User: A methionine sits among the helices at this site on the HPt domain-containing protein from Sinomonas. How does my minibinder meet it?

Target: MSTKETVVTAPGIVSERAGGVQPLINPAALQILAEDVGPETAASFSRAFVRLWPRRRDSLIAALGQDDYAAAHDAALSLRTSSAMVGASRLAGLAGQLERCLRAEGTAAATRFLPSILECGPHTLSRLSNDSGS

Starting binder: MSNEEWYEYLVELAKRLVKEGKSDEYVAAEVVKEFKKNPELSGMKLIKLLKKNGVPKSTRAQVALALAPL

Advisor: Every structure and binding outcome here is computed rather than measured. That methionine, target Met85, lies against binder Met44 and Leu67. Nearby, target Asp36 meets binder Ile47, Lys51 and Arg60. Each variant is compared with the reference, the best design so far.

User: Is binding lost with binder Pro39 to His and Ala68 to Asp?

Advisor: Yes, predicted binding declines. His39 adds contact with target Arg103, and Asp68 trades a backbone hydrogen bond to target Arg56 for a salt bridge. However, binder Ile47 and Ala64 lose target Val37. Neither swap can be blamed alone.

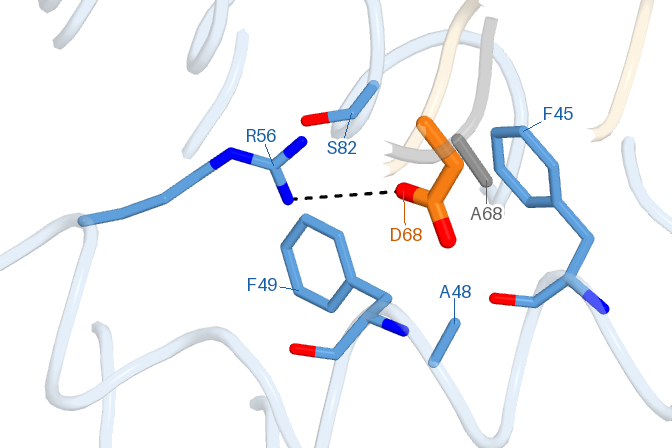
Binder Ala68 to Asp, old side chain gray and new orange, with target Phe45 and Arg56 in blue. Dashes in these pictures mark polar contacts in a single prediction; a bond that most other predictions lack is treated as absent in the text.

User: Does Pro39 to Glu strengthen the binder's hold?

Advisor: No, modelled binding stays about the same. This loop position keeps target Leu77 but gives up target His73 and Arg80, suggesting those contacts are dispensable here.

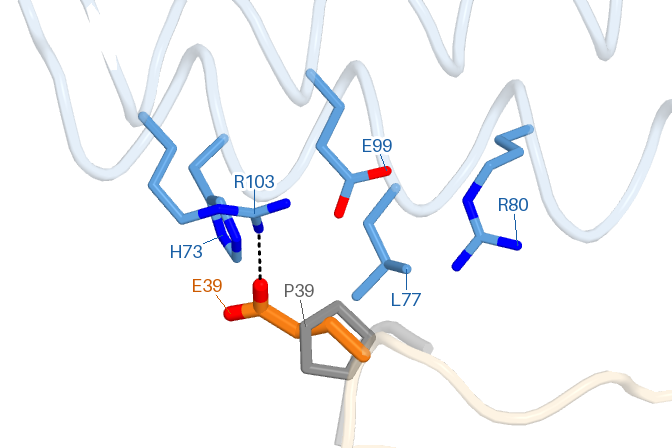
Binder Pro39 to Glu, with target His73, Leu77 and Arg80.

User: Do binder Gly43 to Ser and Lys48 to Gln impair binding?

Advisor: No, binding is predicted to stay intact. Position 43 only grazes target Met85, and now Thr81, while position 48 still just brushes target Asp36. Both seem peripheral.

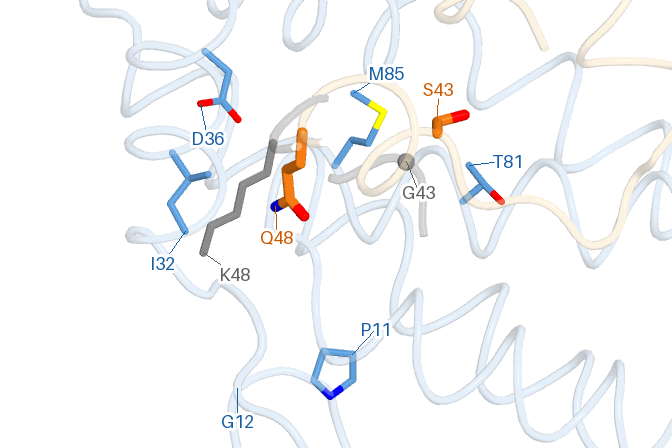
Binder Gly43 to Ser and Lys48 to Gln, with target Asp36, Thr81 and Met85.

User: Would Arg60 to Glu hurt how the binder sticks?

Advisor: Yes, it's predicted to hurt badly. Arg60 hydrogen-bonds to the backbone of target Asp36, and the variant has no reliable placement. Glutamate cannot donate that bond and may be repelled by the aspartate.

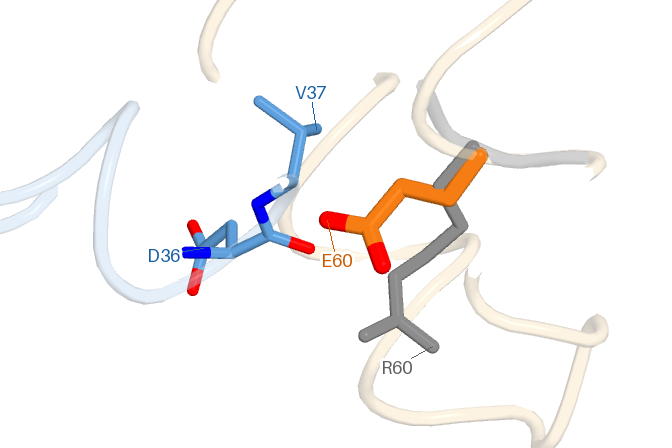
Binder Arg60 to Glu, overlaid on the reference pose, with target Asp36 and Val37.

User: Is binding lost with binder Lys51 to Gln and Arg60 to Gln?

Advisor: Yes, predicted binding falls sharply, leaving the pose uncertain. In the reference, Lys51 forms a salt bridge with target Asp36 while Arg60 holds its backbone. Neutral amides apparently cannot replace this positive pair.

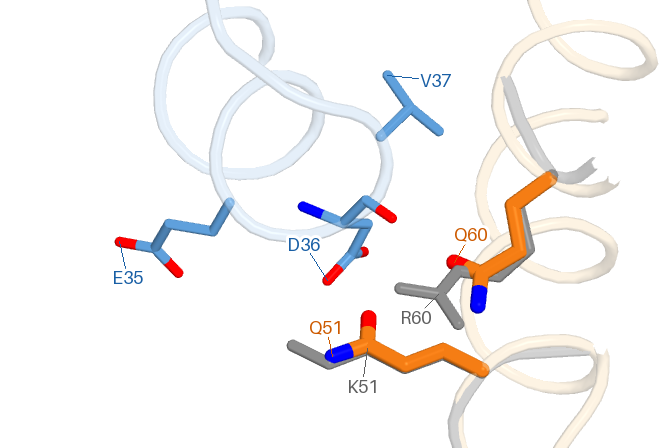
Binder Lys51 to Gln and Arg60 to Gln, overlaid on the reference pose, with target Asp36.

User: Does binder Ile47 to Ala strengthen binding?

Advisor: No, computed binding gets far weaker, with no dependable pose. Ile47 rests against target Asp36 and Val37, and alanine is probably too short to fill that space.

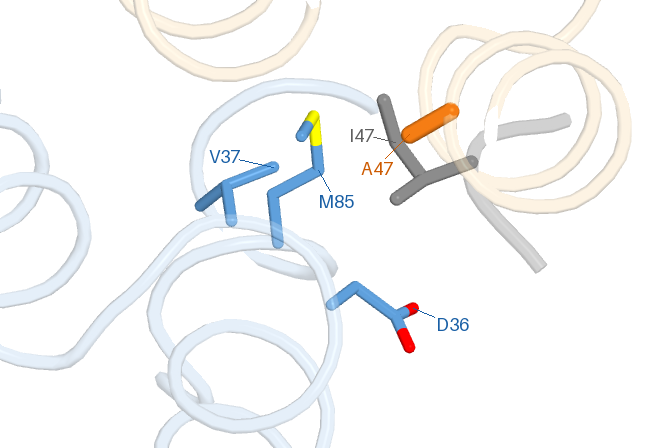
Binder Ile47 to Ala, with target Asp36, Val37 and Met85.

User: Do binder Ile47 to Phe and Ala68 to Leu impair binding?

Advisor: Yes, predicted binding is severely impaired, and the variant cannot be placed reliably. Larger side chains may crowd target Asp36 and Val37 beside Ile47, or target Phe45 beside Ala68.

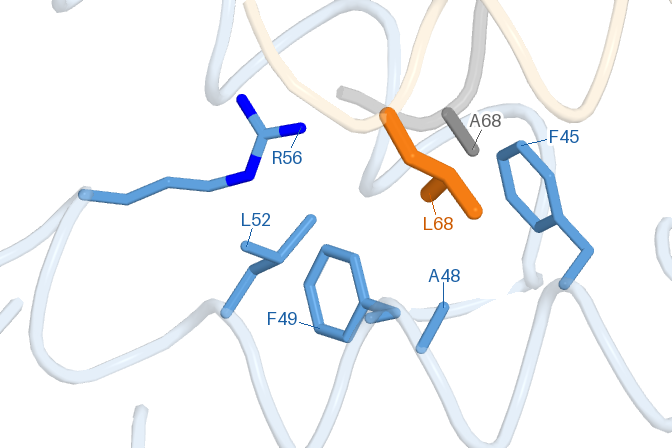
Binder Ala68 to Leu, with target Phe45, Leu52 and Arg56.

User: Would binder Leu67 to Val hurt?

Advisor: Yes, a large loss is expected. Leucine nestles against target Met85, whereas valine only skims it and target Phe45. The shorter side chain probably lacks the reach.

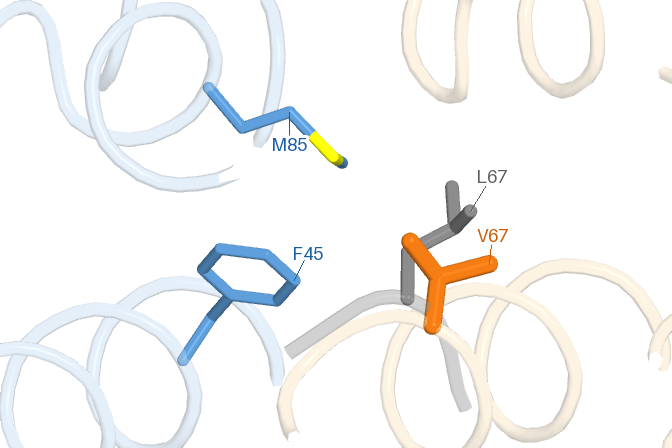
Binder Leu67 to Val, with target Phe45 and Met85.

User: Is binding lost with binder Leu41 to Phe?

Advisor: No, a gain is predicted, and this variant becomes the reference. Leu41 has no consistent target contact and Phe41 merely grazes target Thr81, so the contacts don't explain it.

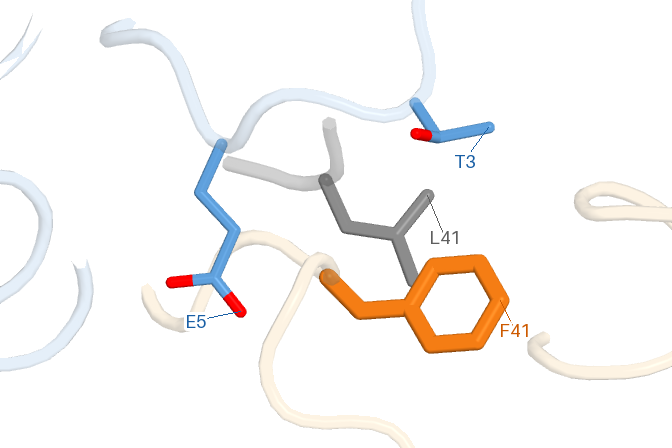
Binder Leu41 to Phe, with target Thr3 and Glu5.

User: Do binder Pro39 to Ser and Pro69 to Asn strengthen binding?

Advisor: Yes, modelled binding strengthens, and both swaps join the reference. Pro39 by now only brushes target Leu77. Ser39 meets target His73 and hydrogen-bonds to target Glu99, Arg103 and, through its backbone, Arg80. Position 69 loses its backbone bond to target Arg55, while binder Phe35 gains target Thr81. A hydroxyl plausibly suits the charged patch, though neither swap is isolated.

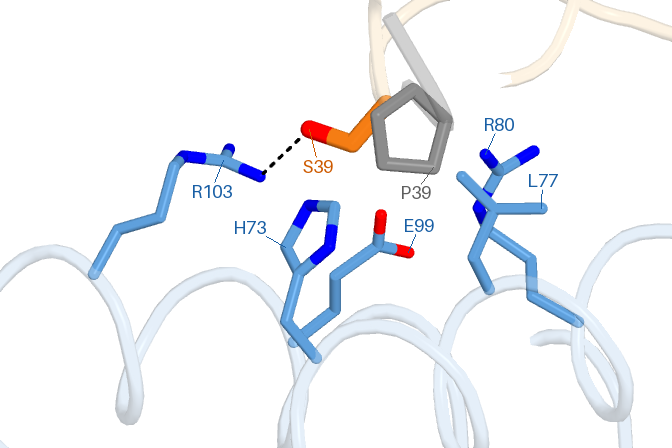
Binder Pro39 to Ser, the old binder overlaid on the new pose, with target His73, Glu99 and Arg103.

User: Does binder Leu70 to Asp impair binding?

Advisor: No, predicted binding holds level. Asp70 loses packing against target Ser78 and Thr81 and sits near the like-charged target Asp74. A new salt bridge from binder Lys36 to that aspartate may compensate. The reference keeps Leu70.

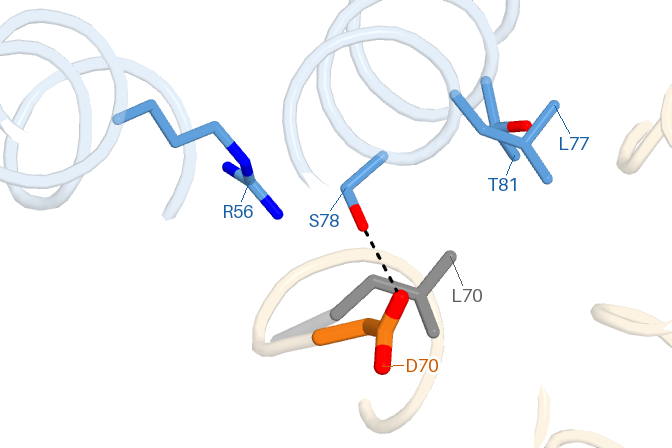
Binder Leu70 to Asp, with target Arg56, Ser78 and Thr81.

User: Would binder Arg60 to Asp and Leu67 to Trp hurt?

Advisor: Yes, they're predicted to hurt greatly, and no trustworthy pose emerges. Aspartate cannot supply arginine's bond to target Asp36, and tryptophan may be too bulky beside target Met85. Either could be responsible.

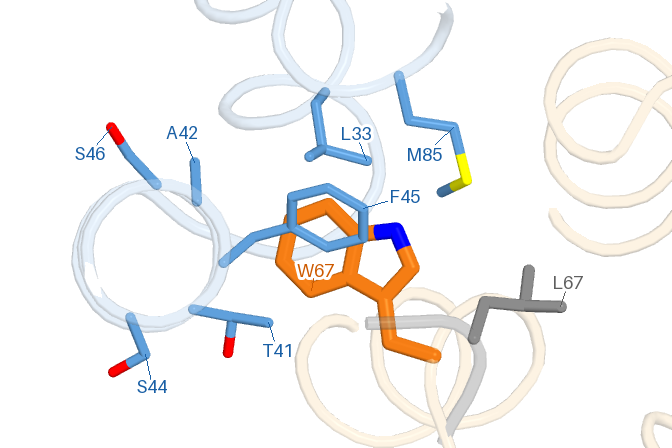
Binder Leu67 to Trp, overlaid on the reference pose, with target Phe45 and Met85.

User: Is binding lost with binder Glu40 to Asn and Ala64 to Phe?

Advisor: Yes, computed binding drops steeply. Position 40 loses its salt bridge to target Arg103. Position 64 leaves target Val37 for Leu33, Phe45 and Met85, while binder Ile47, Lys57 and Leu65 lose contacts. The ring may wedge the helices apart, but the missing bridge could also matter.

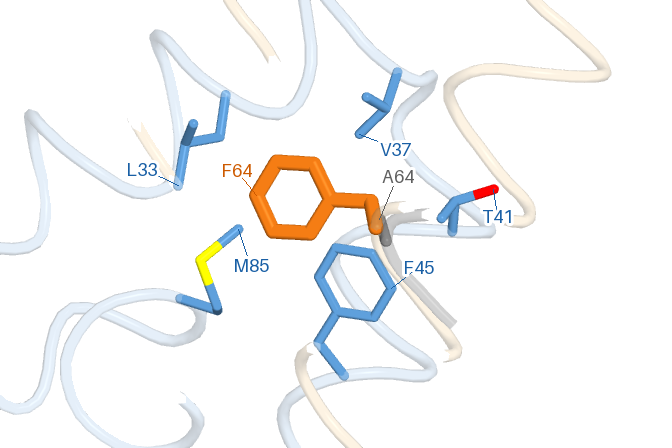
Binder Ala64 to Phe, with target Leu33, Val37, Phe45 and Met85.

User: Do binder Phe35 to Met and Ala68 to Tyr strengthen binding?

Advisor: No, predicted binding gets much weaker. Tyr68 keeps target Phe45 and adds contacts including target Ala48, Ser82 and Met85. Yet position 35 loses target Thr81, and binder Lys57 loses target Val37. The added contacts apparently don't offset the disturbed fit.

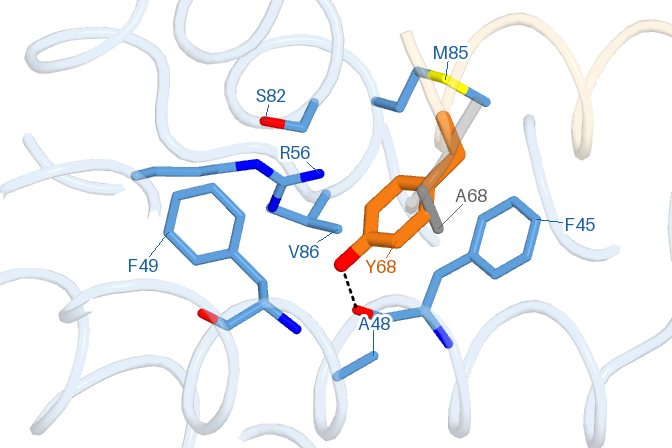
Binder Ala68 to Tyr, with target Phe45, Ala48, Ser82 and Met85.

User: Do binder Lys33 to Arg and Lys57 to Leu impair binding?

Advisor: Yes, modelled binding is heavily impaired, and the pose is unresolved. Lys57 lies against target Val37, while Lys33 has no stable target partner. That points tentatively to the swap at 57.

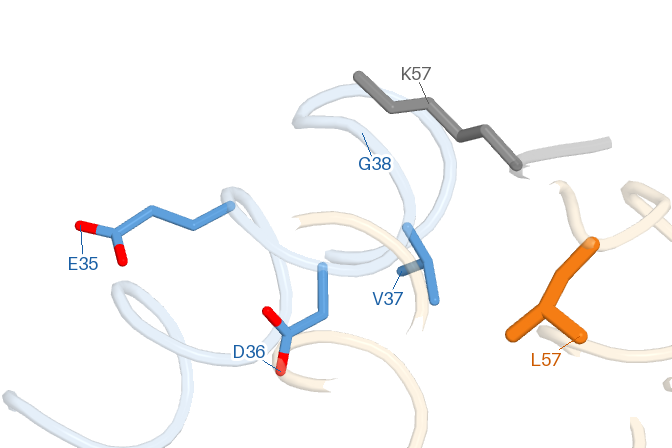
Binder Lys57 to Leu, overlaid on the reference pose, with target Asp36 and Val37.

User: Would binder Ser39 to Asn hurt?

Advisor: No, no real effect is expected. Asn39 keeps target His73 and Arg80 but loses the hydrogen bonds to target Glu99 and Arg103, so those seem inessential. Ser39 stays.

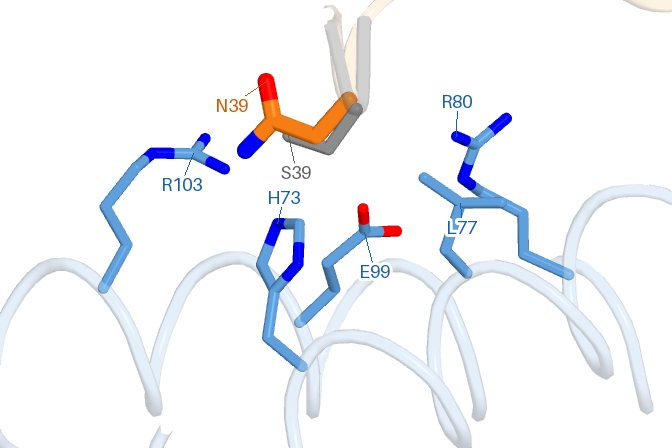
Binder Ser39 to Asn, with target His73, Arg80 and Glu99.

User: Is binding lost with binder Phe41 to Leu and Leu70 to Ile?

Advisor: No, it's predicted to improve, making this the reference. The restored Leu41 loses a backbone bond to target Arg80, and Ile70 keeps leucine's contacts with target Arg56, Ser78 and Thr81. Binder Leu65 gains target Ser44, while binder Glu40 loses its salt bridge. Isoleucine's shape may fit better, but the contacts don't settle which swap helps.

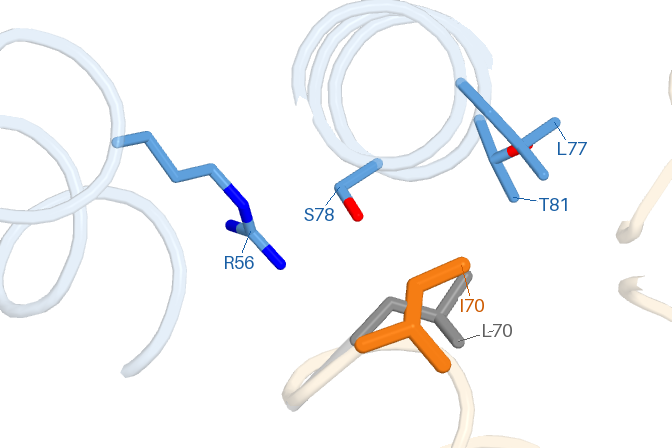
Binder Leu70 to Ile, with target Arg56, Ser78 and Thr81.

User: Does binder Ser39 to Asn strengthen binding in this reference?

Advisor: No, predicted binding is about the same. Asn39 exchanges a hydrogen bond to target Glu99 for bonds to target His73 and Arg103, seemingly an even trade. The swap isn't kept.

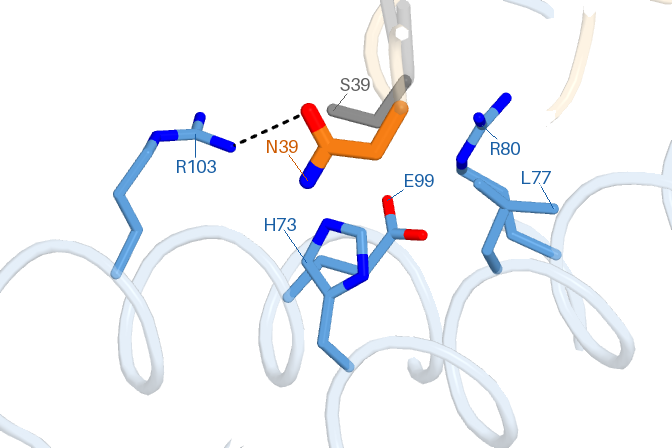
Binder Ser39 to Asn, with target His73, Glu99 and Arg103.

User: Which design comes out best, and what does this target want?

Advisor: The best carries Pro39 to Ser, Pro69 to Asn and Leu70 to Ile. It is predicted to bind far better than the start, with a confidently modelled interface.

Final binder: MSNEEWYEYLVELAKRLVKEGKSDEYVAAEVVKEFKKNSELSGMKLIKLLKKNGVPKSTRAQVALALANI

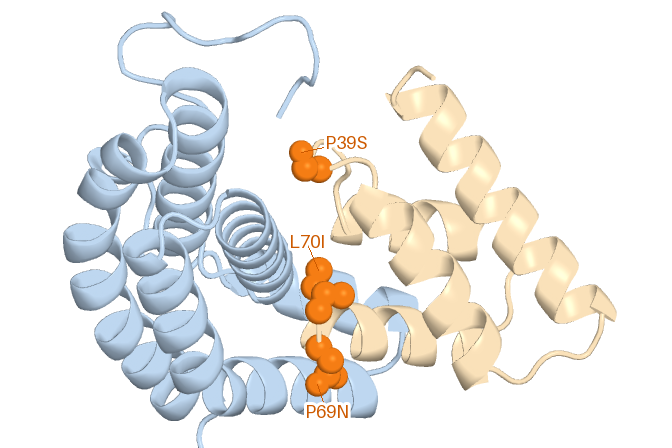
The final complex, target pale blue and binder pale orange, with side chains that differ from the start as orange spheres.

The predictions favor positive side chains, binder Arg60 and probably Lys51, around target Asp36. They favor medium-sized hydrophobic ones nearby: binder Ile47 against that aspartate, and binder Leu67 with the untested Met44 against target Met85. Acid at binder position 60 and shorter side chains at 47 or 67 are strongly disfavored.

Less certainly, since the evidence comes from paired swaps, they favor keeping binder Phe35 and Lys57, and avoiding bulk at binder Ala64 and Ala68, which face target Val37 and Phe45. Binder positions 39 and 70 are more tolerant: serine or asparagine suits the charged patch around target Arg80, and the favored design lays isoleucine against target Ser78 and Thr81.